Side-chain substitutions in a minibinder against Toxin PIN

The site on Toxin PIN, from Coriobacteriia, poses a problem of mixed chemistry: leucines and phenylalanines lie beside serine, glutamine and glutamate, so a binder must cover nonpolar surface while accommodating polar groups. The target sequence, possibly one domain of the protein, is: MIVLDSSAACDIARQTEEGLAFCSLMLADEQVISCDLLRAEAVSVFRKLCRRGVMNREEAQECFVDSVAYVDKYYSIQELQDEVLSESIRLDHSSYDMFYFVLARRFGATLFTLDRKLIRLCEEQGVQCVAILENGEF

The first parent is a 72-residue minibinder: SRFPEMRMGIIEIAAEKFKGAKVEEIDEAEAATREAVEELLADYENKEEKAMMMRMLEVILSAQVKFTRLLQ

In silico complex, binder last:
Amino acid sequence: MIVLDSSAACDIARQTEEGLAFCSLMLADEQVISCDLLRAEAVSVFRKLCRRGVMNREEAQECFVDSVAYVDKYYSIQELQDEVLSESIRLDHSSYDMFYFVLARRFGATLFTLDRKLIRLCEEQGVQCVAILENGEF
Amino acid sequence: SRFPEMRMGIIEIAAEKFKGAKVEEIDEAEAATREAVEELLADYENKEEKAMMMRMLEVILSAQVKFTRLLQ
Repeated sequence: MIVLDSSAACDIARQTEEGLAFCSLMLADEQVISCDLLRAEAVSVFRKLCRRGVMNREEAQECFVDSVAYVDKYYSIQELQDEVLSESIRLDHSSYDMFYFVLARRFGATLFTLDRKLIRLCEEQGVQCVAILENGEF
Repeated sequence: SRFPEMRMGIIEIAAEKFKGAKVEEIDEAEAATREAVEELLADYENKEEKAMMMRMLEVILSAQVKFTRLLQ
């Protein structure tokens, strides 16, 4: 079981080297889950890339659709929010990252992310994480 | 351009060779993946694109090895 965060999902849709590495792992018949927060974060990512001229409107819309399509099941913000608030205060960590962290911990899933702060949190708390670093280092 | 097809072929080869692999099988899966990718790219003439695909292969193999160890 895999929890996909927004950074990994967006890189998969953009076909970056890191994203394509995540793709190869997901072809192995693992269930992919995430939080509905992923959808909102992906909107923000592709809006920014379009505004910066990295892609046109059609490309941004297509990438957004792709980025949210990799998840087999979405869990609601509402069902996670109470634990996320408690844990983000206790651990002094960004609440947005905490939705993916909490979800991964609940299911004993492996978290896929490119976010260095979230990678460190997983290491400190004993949550399994596949992190793809720049230049292909783990 | 055949570049997107070649990239997808590399992803599929790596997924196939590592499917159900155990930790003791990592070296074999990695070697088999490299051999199959070499065959896939044997007649690929664009040197810059081939170099990009070889970098992508290294990222994929590192990810596959790490994930295989985590699943055990």

All structures and outcomes here are computed, with nothing measured in a laboratory.

Binder helix 1 meets the target between its Gln15 and Leu27. Binder helix 3 shares that stretch and also reaches target Phe112, Gln128, Val130 and Phe138. Each mutant is made from the parent, the best design so far, and replaces it only if it fares better.

Q: How does the A63R mutant fare against the target compared with the parent?

A: It is predicted to fare far worse. Binder Ala63, in helix 3, rests against target Phe138, whereas the arginine mutant cannot be placed reliably. A long, charged side chain may not fit where a methyl group sits.

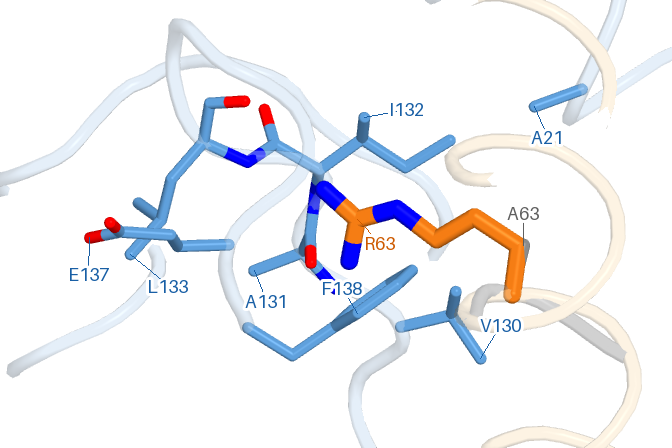
A63R is laid onto the parent's pose near target Ala21, Val130 and Phe138, with the old side chain gray, the new one orange and target residues blue. In every panel, a dashed line is a polar contact in that particular model; some don't hold up in repeat predictions, and the text doesn't count them.

Q: Is I11W together with M56S expected to enhance or reduce affinity?

A: The pair is expected to reduce it. Binder Ile11, in helix 1, touches target Leu20, Cys23 and Ser24, and binder Met56, in helix 3, shares that leucine. The mutant has no dependable placement. Added bulk at 11 or lost nonpolar surface at 56 could be responsible.

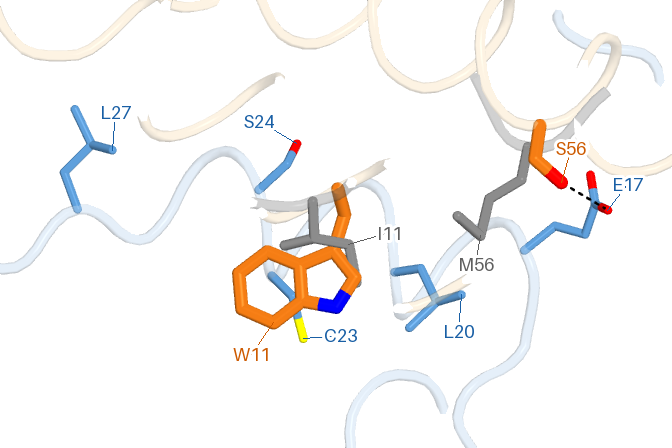
I11W and M56S are shown with target Glu17, Leu20, Cys23, Ser24 and Leu27.

Q: What would R55N do to predicted binding strength, if anything?

A: Probably nothing. Binder Arg55, in helix 3, only grazes target Glu17, and asparagine keeps no lasting contact, so there seems little to lose.

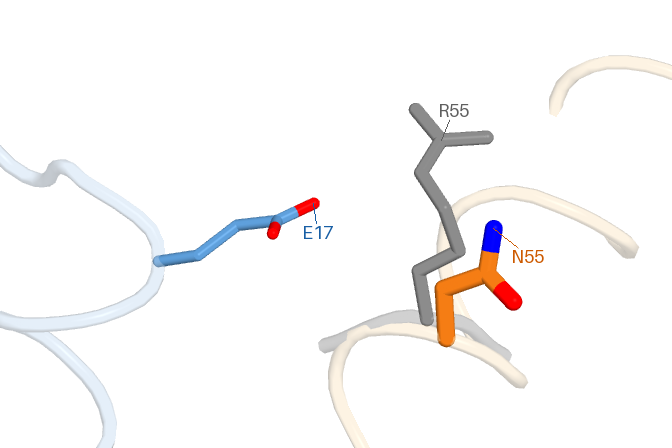
R55N is shown with target Glu17.

Q: Does A63I make this a weaker binder?

A: Yes, far weaker by prediction. Binder Ala63 touches target Phe138, but with isoleucine no clear binding arrangement emerges. Isoleucine is uncharged, which points to size as the problem it shares with arginine.

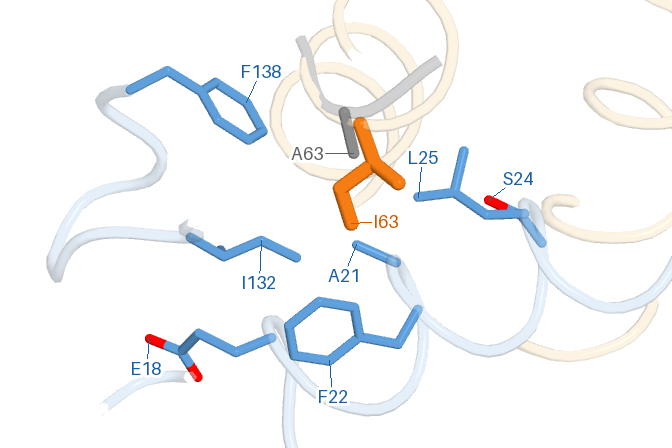
A63I is laid onto the parent's pose near target Ala21, Leu25 and Phe138.

Q: Is A63W likely to strengthen binding?

A: No, it is predicted to weaken it greatly. An aromatic ring could in principle stack on target Phe138, the alanine's partner, yet the mutant finds no convincing position. Crowding again seems likely.

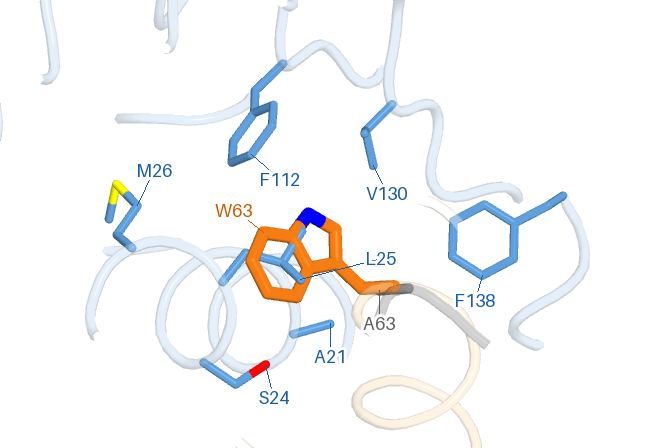
A63W is laid onto the parent's pose near target Leu25, Phe112 and Phe138.

Q: How does F67Y compare with the parent?

A: It is predicted to fare better and becomes the parent. Binder Phe67, in helix 3, lies against target Leu25, Phe112 and Val130. Tyrosine keeps these contacts and adds target Thr110. Its hydroxyl plausibly suits the polar rim of this nonpolar patch.

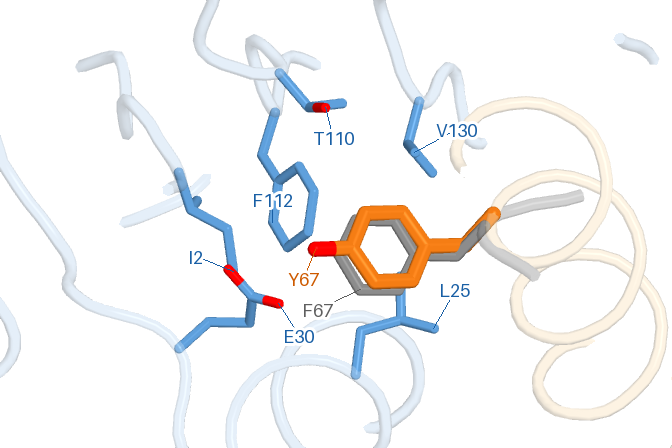
F67Y is shown with target Ile2, Leu25, Glu30, Thr110, Phe112 and Val130.

Q: Should Y67M raise or lower affinity?

A: It is expected to lower it. The binder shifts, and its Met67 touches target Ser24 instead of the patch around target Phe112. A flexible chain is apparently a poor replacement for the flat ring.

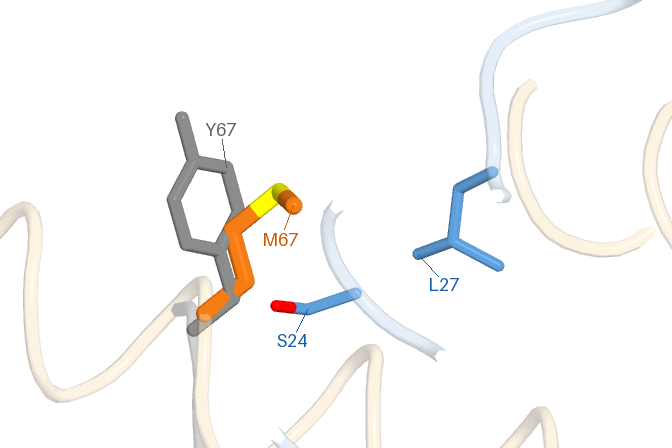
Y67M is shown with target Ser24 and Leu27, the parent laid onto the mutant's pose.

Q: What effect, if any, should L71A have on binding?

A: It is predicted to weaken it. Binder Leu71, near the end of helix 3, merely brushes target Gln128, and alanine has no consistent partner. So small a loss does not readily explain the result.

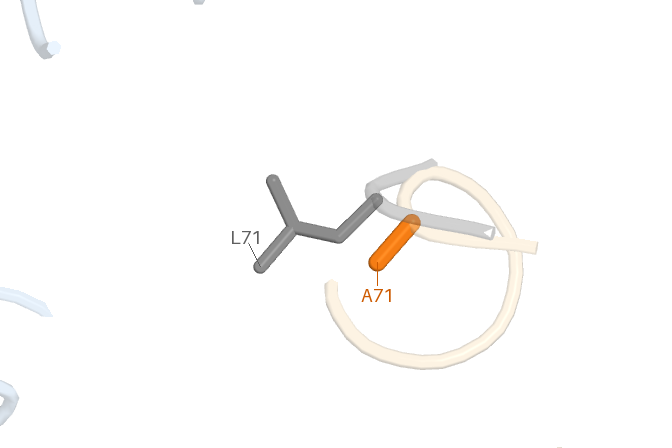
L71A is shown with no target residue close enough to draw.

Q: Does Q64M weaken binding?

A: Yes, modelled binding is weaker. Binder Gln64, in helix 3, hydrogen-bonds to the side chain and backbone of target Ser24 and leans on target Leu25. Methionine touches target Leu27 in an altered pose. Losing the amide's hydrogen bonds is the likely cost.

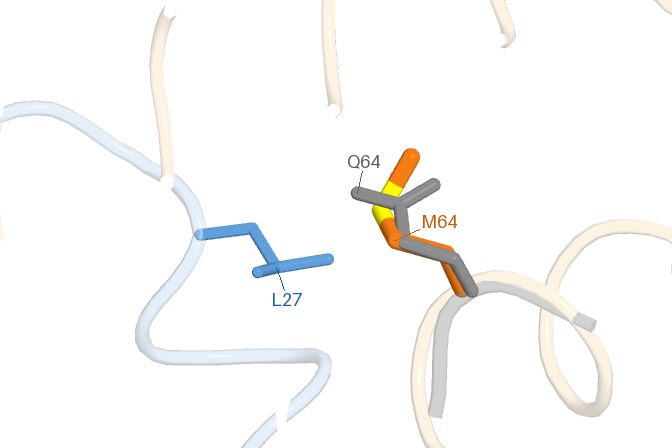
Q64M is shown with target Leu27, the parent laid onto the mutant's pose.

Q: Is stronger binding likely with Y67W?

A: No, weaker binding is predicted. Binder Tyr67 covers target Leu25, Thr110, Phe112 and Val130, whereas tryptophan holds no stable contact and the binder sits differently. The double ring may be too large for this patch.

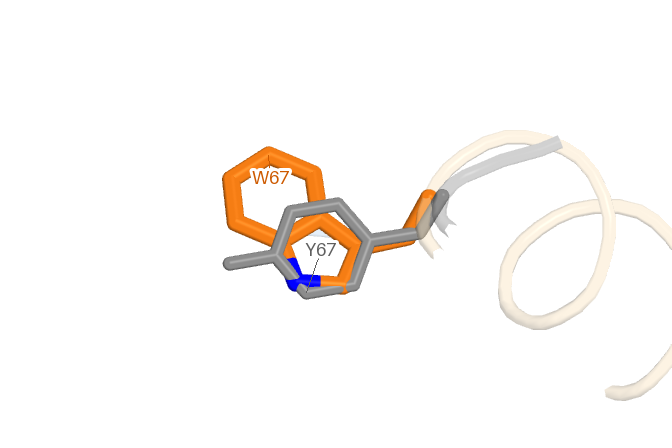
Y67W is shown with the parent laid onto the mutant's pose and no target residue close enough to draw.

Q: How does a mutant carrying A15V and K66E fare?

A: Far worse, by prediction. In the parent, binder Ala15 (helix 1) meets target Leu27 and binder Lys66 (helix 3) meets target Phe138. In the rearranged complex, the valine has no steady partner and the new glutamate lies near target Glu17. Charge repulsion or valine's bulk could contribute, but neither is tested alone.

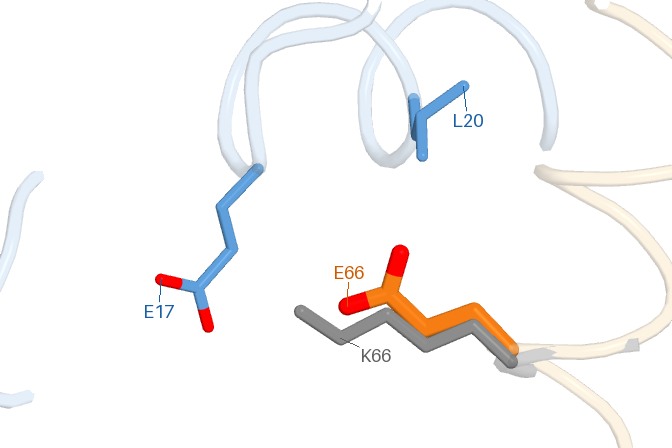
K66E is shown with target Glu17 and Leu20, the parent laid onto the mutant's pose.

Q: Is I60L expected to enhance or reduce affinity?

A: It is expected to reduce it sharply. Binder Ile60, in helix 3, sits against target Ala21, and the leucine mutant has no well-defined pose. The two side chains are isomers, so the position of the branch probably matters.

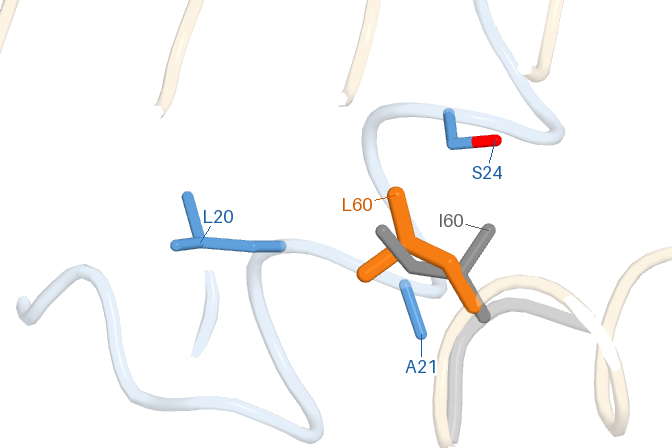
I60L is shown with target Leu20, Ala21 and Ser24.

Q: What might Q64F do to binding strength?

A: It is predicted to weaken it. The binder moves, trading the glutamine's hydrogen bonds with target Ser24 for a contact with target Leu27. As with methionine, nonpolar packing seems unable to replace the polar pairing.

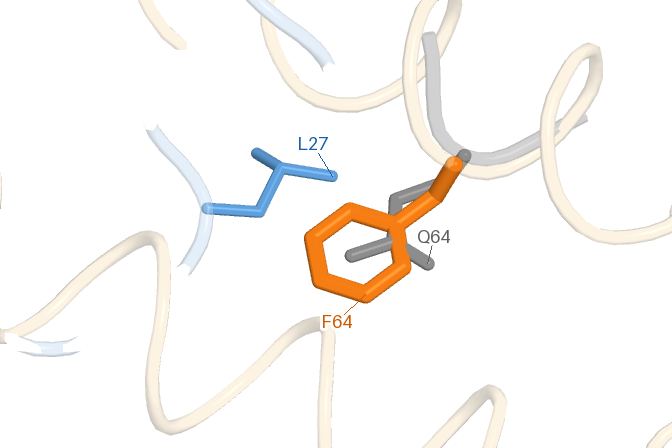
Q64F is shown with target Leu27, the parent laid onto the mutant's pose.

Q: Does L70F give a weaker binder?

A: Yes, a much weaker one in the prediction. The backbone of binder Leu70, in helix 3, hydrogen-bonds to target Gln128. Phenylalanine instead lies against target Thr110, Gln128, Cys129 and Val130, and binder Tyr67 gains a hydrogen bond to target Glu30. The lost backbone bond may matter, but the contacts do not explain so large a drop.

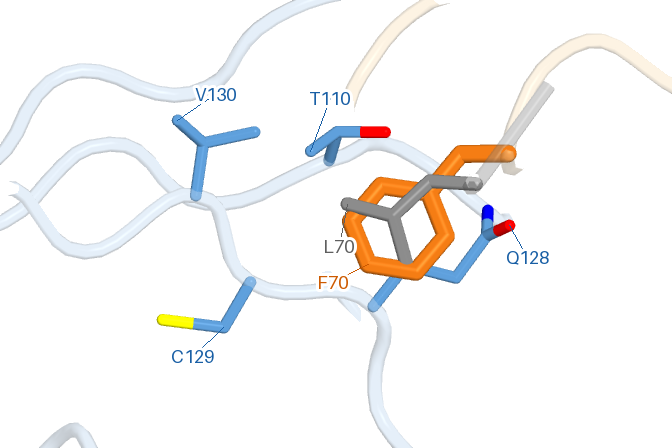
L70F is shown with target Thr110, Gln128, Cys129 and Val130.

Q: Is M56K likely to tighten binding?

A: No, computed binding is far weaker. Binder Met56 covers target Leu20, and with lysine the binder's placement becomes uncertain. Burying a charge against leucine is presumably costly.

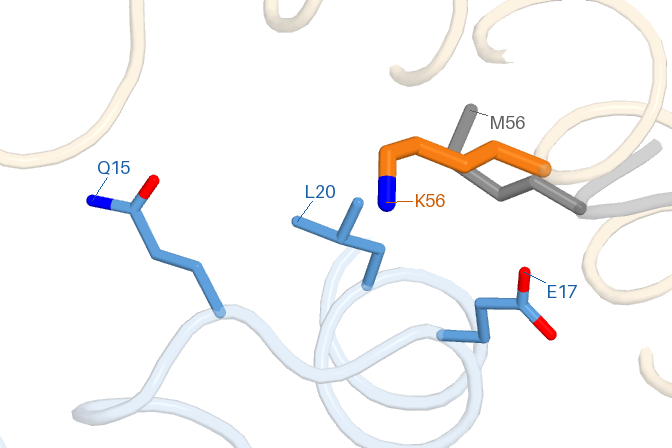
M56K is shown with target Gln15, Glu17 and Leu20.

Q: How does M56L fare against the parent?

A: It is predicted to fare better and joins F67Y in the new parent. Leucine keeps the contact with target Leu20 and adds target Glu17, while binder Ser62 gains contact with target Phe138. A nonpolar side chain less flexible than methionine may settle more readily here.

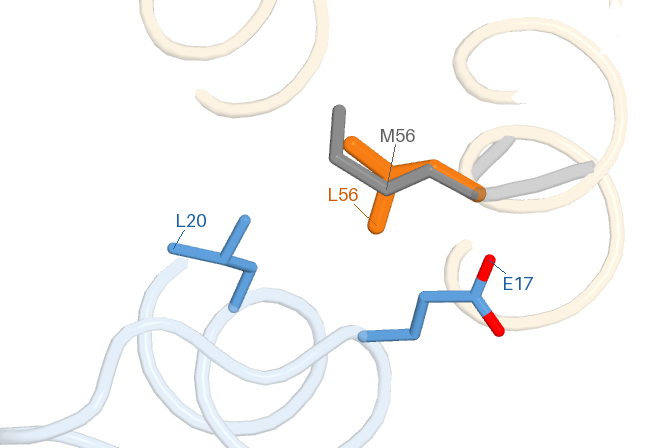
M56L is shown with target Glu17 and Leu20.

Q: Should I11M with I60Q raise or lower affinity?

A: The pair is expected to lower it greatly. In a changed pose, binder residue 11 leaves target Leu20, Cys23 and Ser24 for target Met26 and Ala28. Binder residue 60 leaves target Ala21 and only skims target Cys23 and Tyr70. The I60L result makes position 60 a suspect, though either substitution could contribute.

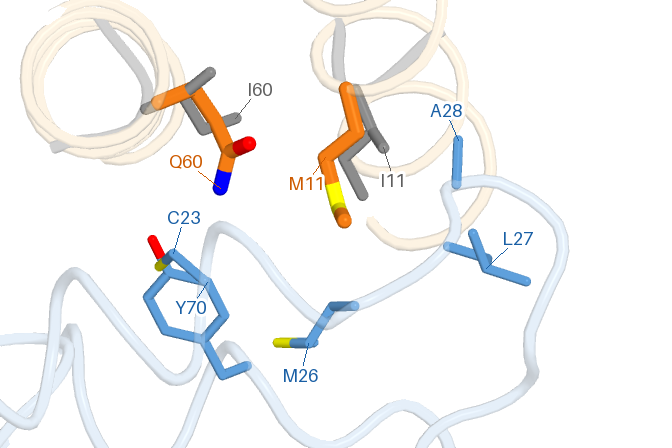
I11M and I60Q are shown with target Cys23, Met26, Ala28 and Tyr70, the parent laid onto the mutant's pose.

Q: What would R7K do to binding, if anything?

A: Little or no change is predicted. Binder Arg7, in helix 1, hydrogen-bonds to the side chain and backbone of target Gln15 and rests on target Leu20. Lysine keeps only a glancing contact with that leucine, which suggests these hydrogen bonds add little.

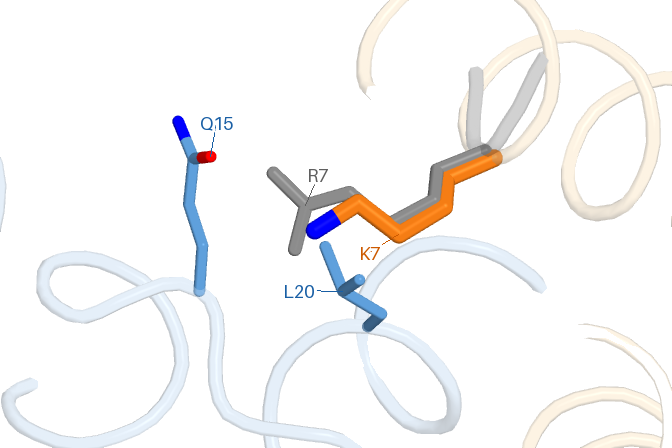
R7K is shown with target Gln15 and Leu20.

Q: Do I11A and K66Q together make a weaker binder?

A: No, they are predicted to make a stronger one, and both are kept. Binder Ala11 retains only target Ser24, while binder Met8 takes over target Leu20 and Cys23, perhaps using the vacated space. Binder Gln66 keeps the lysine's contact with target Phe138 and adds a hydrogen bond to the backbone of target Ala131. Elsewhere, binder Tyr67 gains packing with target Glu30, binder Arg7 loses its bond to the target Gln15 side chain, and binder Leu70 loses its backbone bond to target Gln128. Neither substitution can be credited alone.

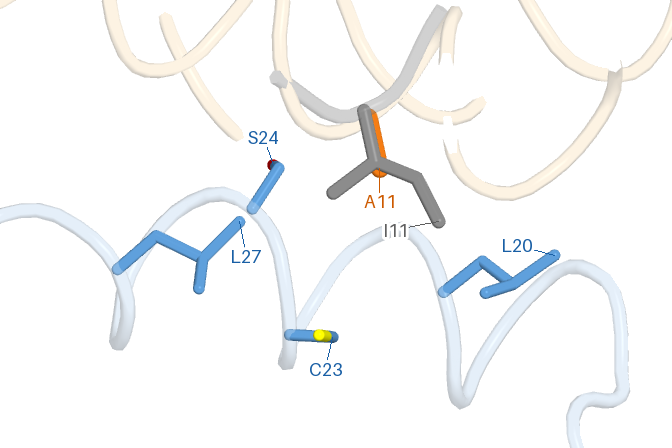
I11A is shown with target Leu20, Cys23, Ser24 and Leu27.

The best design overall carries I11A, M56L, K66Q and F67Y, and is predicted to bind far better than the start, with a confidently modelled interface: SRFPEMRMGIAEIAAEKFKGAKVEEIDEAEAATREAVEELLADYENKEEKAMMMRLLEVILSAQVQYTRLLQ

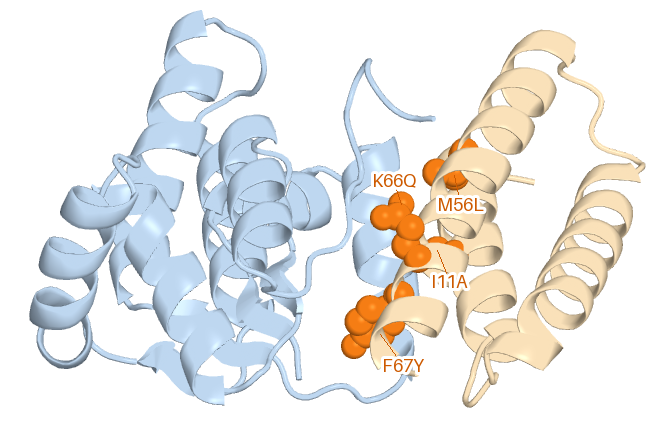
The whole final complex has the target in pale blue and the binder in pale orange, with side chains that differ from the start as orange spheres.

Against this target, the predictions favor an interface carried mainly by binder helix 3. They favor leucine at 56 against target Leu20, isoleucine at 60 against target Ala21, a small alanine at 63, glutamine at 64 to hydrogen-bond with target Ser24, and tyrosine at 67, whose ring covers the patch around target Phe112 and which hydrogen-bonds to target Glu30 in the best design. Alanine at 11 and glutamine at 66 are favored as a pair, and leucines at 70 and 71 are worth keeping. Binder positions 7 and 55 tolerate the substitutions tried, although binder Arg55 forms a salt bridge with target Glu17 in the best design. The predictions argue against bulk at 63, lysine at 56, altered branching at 60, nonpolar replacements at 64, methionine or tryptophan at 67, and phenylalanine at 70.